Mutations in a minibinder designed against Ruminococcus CheW

The target is CheW from Ruminococcus, an adaptor protein of bacterial chemotaxis. The site consists mostly of strands, bordered by loops and a little helix, and the 73-residue binder meets it mainly with its second and third helices.

Target sequence: MEESQNKYLIFTVDGRTFAMGFSDVRLIVPAQNACKVPDLPDYVDGTIVNEGKTVTVIDLRKRFGYPDRVTTDRECIIICDTKKSLGLLCDNITGFVETENDDIQPPPDVNNEVNPRFISGTFLHEGQPCFIITPELIIRPDDEEKFAALPE

Starting binder: QKRYKKIKEAIRKARKVLKEKAPKFSPDEVERIEKFFEHLAFQAEKYAQKGDPDKLQFVVMIARFLLKFIEEQ

Co-folded model of the target and the binder:
Amino acid sequence: MEESQNKYLIFTVDGRTFAMGFSDVRLIVPAQNACKVPDLPDYVDGTIVNEGKTVTVIDLRKRFGYPDRVTTDRECIIICDTKKSLGLLCDNITGFVETENDDIQPPPDVNNEVNPRFISGTFLHEGQPCFIITPELIIRPDDEEKFAALPE
Amino acid sequence: QKRYKKIKEAIRKARKVLKEKAPKFSPDEVERIEKFFEHLAFQAEKYAQKGDPDKLQFVVMIARFLLKFIEEQ
């Protein structure tokens, strides 16, 4: 039997609540200075080394187009269990939750040309919309070639 | 030192509770949670050796979130 994802890490970016399937989370570390890499997109913070592996850190504020304002000193990096070792820099972790598949709604329509590919669904958490992120889709398709030279 | 001891105690308790709650989790989920606590323990040791109380407090926070989640299952 195939088991569906029902457990999520909850985190925030610019006061908005997001979720990521627990199966996609390898580790969570405090924010740390990233080594800048030329020619990567502006939403890439840089690279860090974690347990001997290079992690490419995506600045979610920049990726989502939010202002540069930082809300807390609790910034952290969610290191994802993805083929390329991605880290998602977010404002804060707020917990882990379980939700039923019946409580997950389709992703919202975008006012742009295409649905957000990295949003796979939404559910309510403590009365707030919580958007489920698919980390393997966070890099824009047009930018994928720029990451090909980075180690896995 | 005090935060490091709290983290080690939280991890020990979490592993005990996880065994009690194992039917609520898949085998893959159990393995992932245990690996996650291994990483937290490694981080705690590193930040304790560096004398970094803010990063130790971060590890405490994450461990408490995960423990609370396991206990609530």
């Amino acid at each position: 039997m195939e088991e569906s994802q029902n457990k999520y890490l909850i985190f925030t970016v610019d006061g908005r609540t997001f979720a990521m399937g627990f199966s996609d989370v390898r580790l969570i570390v405090p924010a740390q200075n990233a080594c800048k890499v030329p020619d990567l997109p502006d939403y890439v913070d840089g690279t860090i080394v974690n347990e001997g592996k290079t992690v490419t850190v995506i600045d979610l504020r920049k990726r989502f187009g939010y202002p540069d304002r930082v809300t807390t000193d609790r910034e952290c990096i969610i290191i994802c269990d993805t083929k390329k070792s991605l880290g998602l820099l977010c404002d804060n972790i707020t917990g882990f939750v379980e939700t039923e598949n019946d409580d997950i709604q389709p992703p919202p329509d975008v006012n742009n040309e295409v649905n957000p590919r990295f949003i796979s669904g939404t559910f309510l958490h403590e009365g707030q919309p919580c958007f489920i992120i698919t980390p393997e889709l966070i890099i824009r398709p047009d930018d994928e070639e720029k990451f090909a030279a980075l180690p896995e | 030192q005090k935060r490091y001891k709290k983290i080690k105690e939280a991890i020990r308790k979490a592993r005990k509770v996880l065994k009690e709650k194992a039917p609520k989790f898949s085998p893959d989920e159990v393995e992932r949670i245990e690996k996650f606590f291994e990483h937290l323990a490694f981080q705690a040791e590193k930040y304790a050796q560096k004398g970094d109380p803010d990063k130790l407090q971060f590890v405490v926070m994450i461990a408490r979130f995960l423990l609370k989640f396991i206990e609530e299952q």

All structures and binding effects described here are predicted by computation, and none has been measured. Mutations are always in the binder. Each round is made on and compared with the reference, the best design so far, which is initially the starting binder.

Round 1 combines S26K, at a loop residue that grazes target E3, with I33P, at a helix 2 residue resting on target F22. Predicted binding is far weaker, and no reliable pose emerges. Proline lacks a backbone NH and may disrupt the helix, although the two mutations are not tested separately.

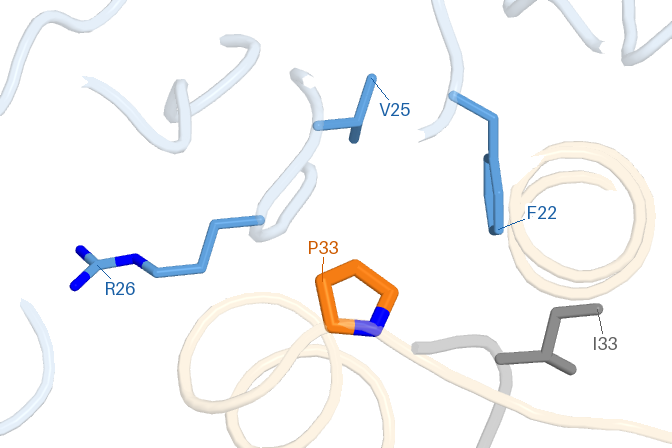
I33P is overlaid on the earlier pose near target F22, V25 and R26, with the old side chain gray, the new one orange and target residues blue. Only one of the repeated predictions is pictured each time, with dashes for its possible hydrogen bonds; the text goes by what most predictions agree on, which may be fewer bonds.

Round 2 makes F36Q in helix 2, where the phenylalanine lies against target R26, L27 and I28. Predicted binding is improved, and this variant becomes the reference. Q36 still touches L27 and I28 and forms a hydrogen bond to the I28 backbone, while binder Q43 loses its own. Binder K35 gains a salt bridge to target E51, binder H39 switches its hydrogen bond from target E51 to N50, and binder F69 reaches target F22. An amide probably suits this exposed strand backbone better than a ring that cannot hydrogen-bond to it.

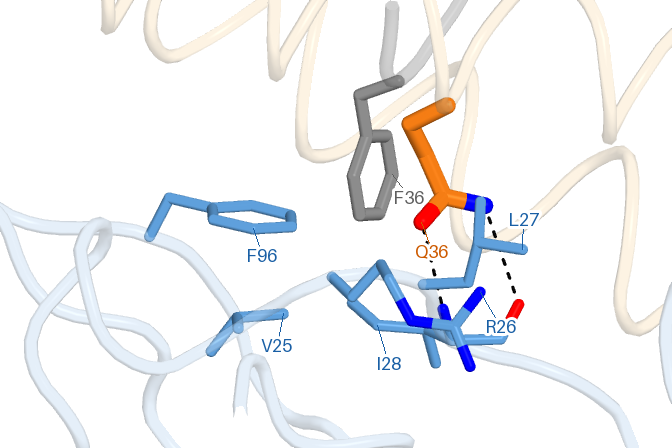
F36Q is shown with target V25, R26, L27, I28 and F96.

In round 3, F69H replaces a helix 3 ring that contacts target K7, F22, F96, V97 and E98. The variant underperforms badly in silico. Histidine retains only K7 and F96, and binder F25 also loses contact with target K7. The smaller, polar ring seems a poor match for this largely hydrophobic patch.

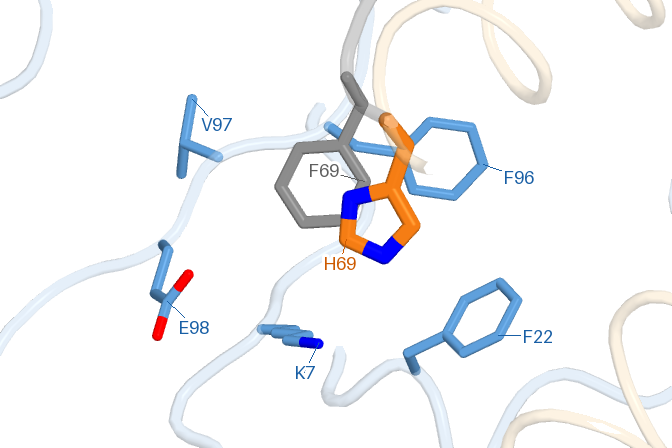
F69H is shown with target K7, F22, F96, V97 and E98.

Round 4 pairs E29S with Q73M. Binder E29, in helix 2, packs and forms a salt bridge with target K7, while the C-terminal Q73 only brushes target K7 and E98. The pair is expected to hurt binding. M73 settles against K7 and E98, but S29 hardly reaches the target. Losing the salt bridge plausibly costs more than the new packing provides.

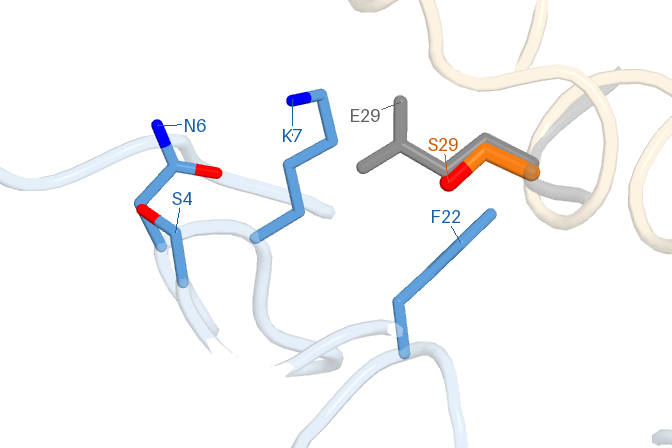
E29S is shown with target S4, N6, K7 and F22.

Round 5 introduces E29D and K35I, at helix 2 residues that form salt bridges with target K7 and E51, respectively. Predicted binding is reduced. D29 keeps its bridge but no longer packs against K7, and I35 makes only glancing contact with target R26 and L27. Binder R32 also loses its bonds to target S23, V25 and D81. Either the shorter acid or the missing lysine charge could be responsible.

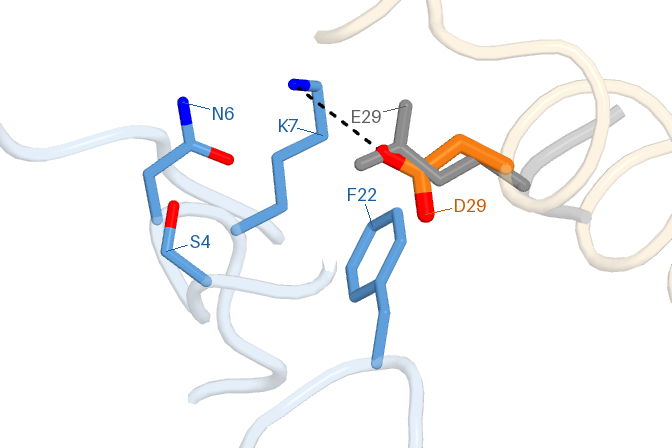
E29D is shown with target S4, N6, K7 and F22.

Round 6 tests F69L, at the ring spanning target K7, F22 and F96 to E98. Predicted binding is weaker, though the drop is smaller than with histidine. Leucine likewise touches only K7 and F96. Hydrophobic character may preserve part of the interaction, but leucine appears too small to cover the patch.

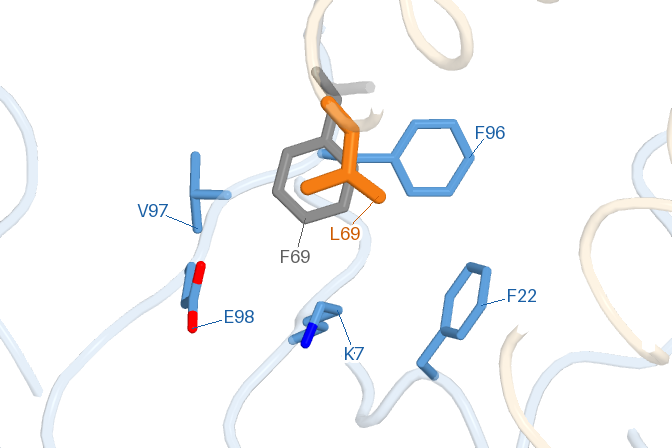
F69L is shown with target K7, F22, F96, V97 and E98.

Round 7 makes R32K in helix 2. The arginine hydrogen-bonds to the backbone of target S23 and V25 and forms a salt bridge with target D81. This mutation is expected to hurt considerably. Lysine keeps all these interactions and adds packing on target F22, so its own contacts do not explain the result. The cost may lie nearby, where binder Q36 loses its hold on target I28 and binder H39 its bond to target N50.

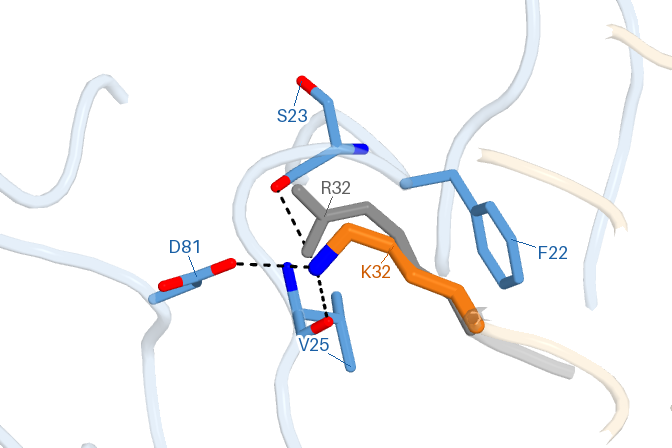
R32K is shown with target F22, S23, V25 and D81.

Round 8 combines Y47W and D54I. Binder Y47, in helix 2, rests on target P30, and binder D54, in helix 3, lies against the like-charged target D73. Predicted binding is essentially unchanged, and the reference is kept. W47 only skims P30, while I54 touches D73 without the repulsion. A loss and a gain may cancel, or neither may matter much.

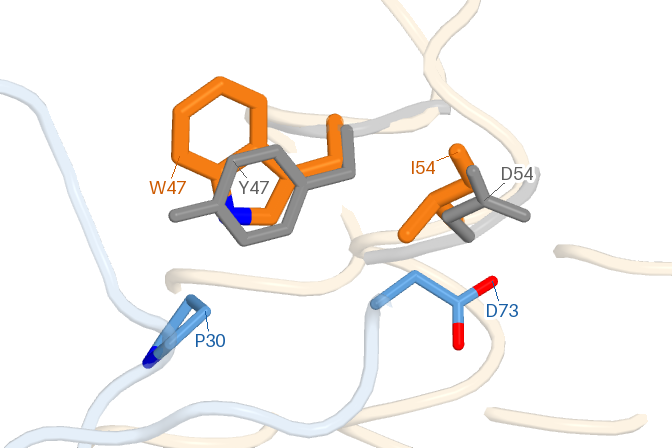
D54I and Y47W are shown with target P30 and D73.

In round 9, F69Y adds a hydroxyl to the ring that sits among target K7, F22, F96, V97 and E98. Predicted binding is sharply reduced. Like histidine and leucine, tyrosine loses F22, V97 and E98. Aromaticity is apparently not enough, and the heavier penalties for the two polar rings suggest that the patch prefers a nonpolar one.

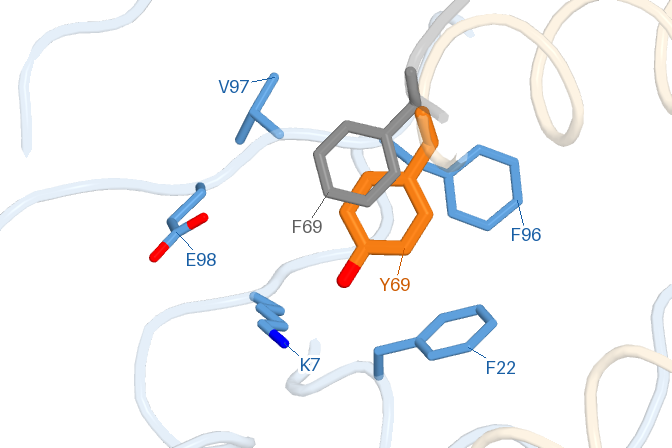
F69Y is shown with target K7, F22, F96, V97 and E98.

Round 10 introduces H39R in helix 2, where histidine touches target L27 and hydrogen-bonds to target N50. The variant underperforms the reference in silico. Arginine bonds to the backbone of target R26 but brings its positive charge close to that residue's own, and the bridge from binder K35 to target E51 disappears. These electrostatic costs probably outweigh the new bond.

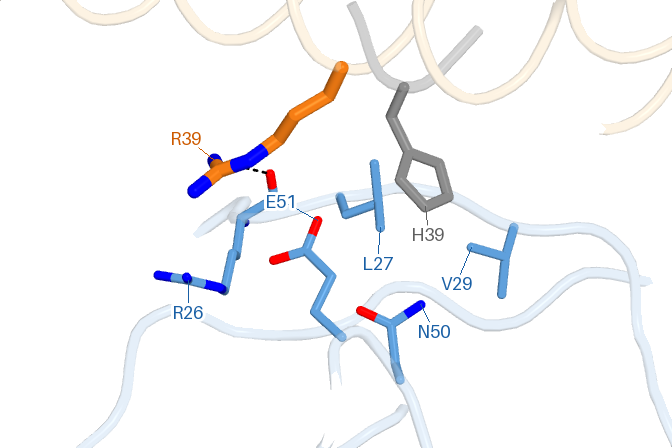
H39R is shown with target R26, L27, V29, N50 and E51.

Round 11 joins E29R, at the partner of target K7, with F58Y, at a helix 3 ring lying on target I28, V29, P30 and C76. Predicted binding is much weaker, and the binder cannot be placed with confidence. An arginine facing a lysine and a hydroxyl on a hydrophobic surface are both plausible causes.

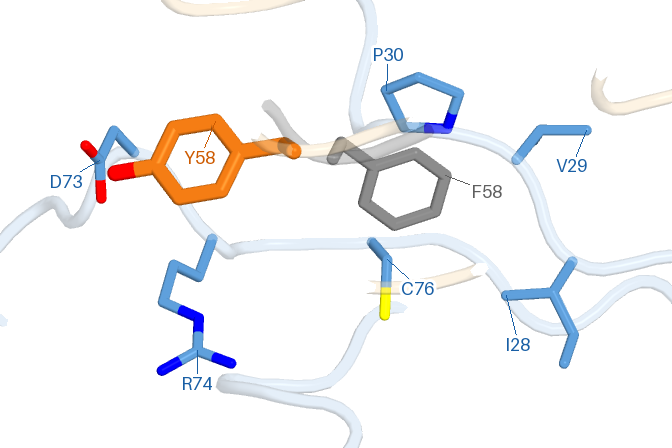
F58Y is overlaid on the earlier pose near target I28, V29, P30, D73, R74 and C76.

Round 12 makes L66W in helix 3, where leucine contacts target F96. The mutation is expected to hurt. Tryptophan touches target F22 as well as F96, but binder R32 loses its bond to target V25 and binder K35 its bridge to target E51. The added bulk may nudge helix 2 away from its polar partners.

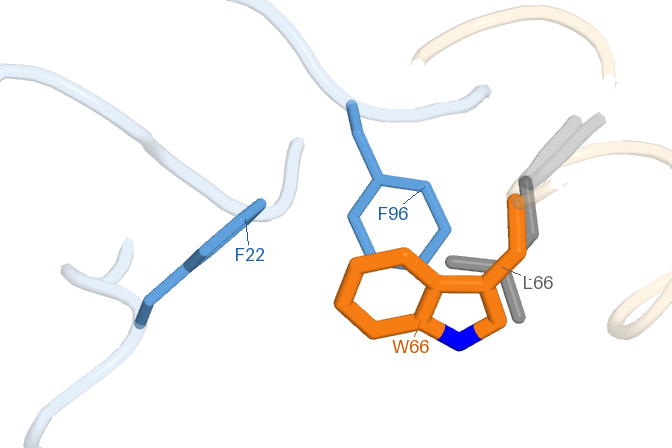
L66W is shown with target F22 and F96.

Round 13 tests H39P, at the histidine beside target L27 and N50. Predicted binding falls steeply, leaving no dependable model of the complex. A proline here probably distorts helix 2, which carries most of the binder's polar contacts.

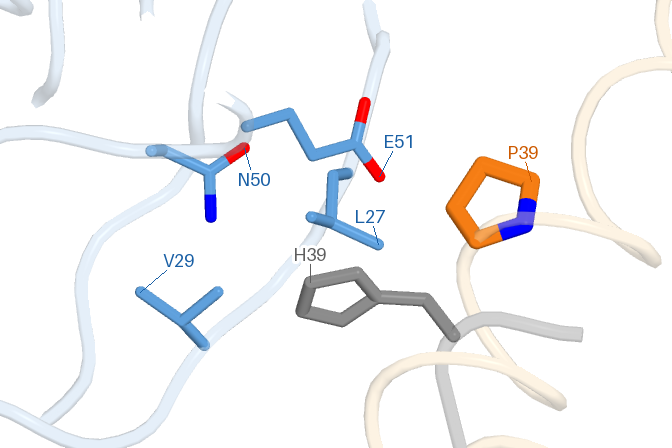
H39P is shown with target L27, V29, N50 and E51.

In round 14, Q36K replaces the glutamine that touches target L27 and I28 and bonds to the I28 backbone. Predicted binding is greatly reduced. Lysine turns toward target F22 and the V25 backbone, and binder R32 loses its own bond to V25. Binder Q43 regains the I28 bond, but the bridge from binder K35 to target E51 breaks. The lysine may compete with the similarly charged R32, and unlike an amide it cannot accept a hydrogen bond.

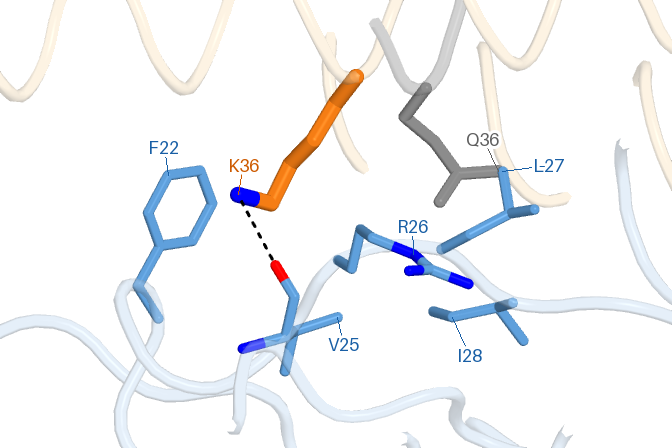
Q36K is shown with target F22, V25, R26, L27 and I28.

Round 15 pairs D54P and F65L in helix 3. The aspartate sits against target D73, and the phenylalanine lies along the target strand from I93 to F96. The variant outperforms the reference in silico and replaces it. P54 touches D73 without a charge clash, and L65 covers the same stretch as the ring did. Position 54 is near the start of its helix, where proline is often tolerated. Relief of repulsion or a better fit of leucine could explain the gain, but neither mutation is tested alone, and removing the charge in round 8 brought no net benefit.

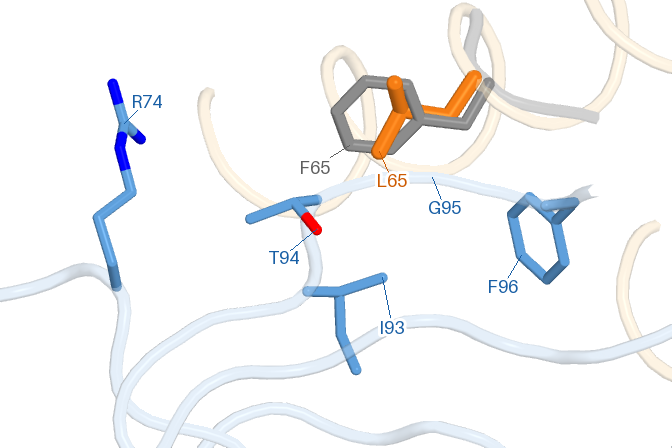
F65L is shown with target R74, I93, T94, G95 and F96.

Round 16 makes M61N in helix 3, where methionine lightly touches target R74, N92 and I93. Predicted binding is about the same, so the mutation is not kept. Asparagine just grazes R74, consistent with a peripheral position.

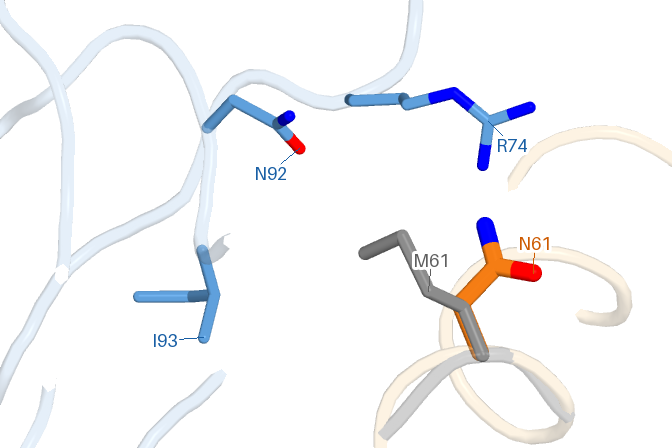
M61N is shown with target R74, N92 and I93.

The best design overall is that of round 15, carrying F36Q, D54P and F65L. Its predicted binding is far stronger than that of the starting binder, and its interface is modelled with confidence.

Final binder: QKRYKKIKEAIRKARKVLKEKAPKFSPDEVERIEKQFEHLAFQAEKYAQKGDPPKLQFVVMIARLLLKFIEEQ

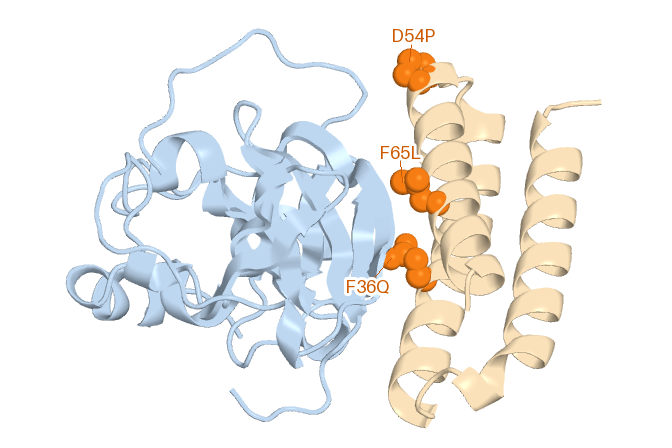
The final complex is shown with the target pale blue, the binder pale orange and the side chains that differ from the start as orange spheres.

For this target, the predictions favor a hydrophobic helix 3 beside a largely polar helix 2. On helix 3, binder position 69 prefers phenylalanine against target F22 and F96, and position 66 prefers leucine to tryptophan. Binder F58, I62 and L65 cover the target surface around P30 and I93, although their individual contributions are not isolated. Position 61 appears permissive.

On helix 2, the predictions favor glutamine at 36 for the target I28 backbone, arginine at 32 for target S23, V25 and D81, and histidine at 39 beside target L27. Mutations made in pairs also support keeping binder E29 opposite target K7, binder K35 opposite target E51, and possibly an uncharged residue at 54 beside target D73. The predictions disfavor proline within helix 2, polar rings at 69, lysine at 32 or 36, and added positive charge near target R26 or, less certainly, K7.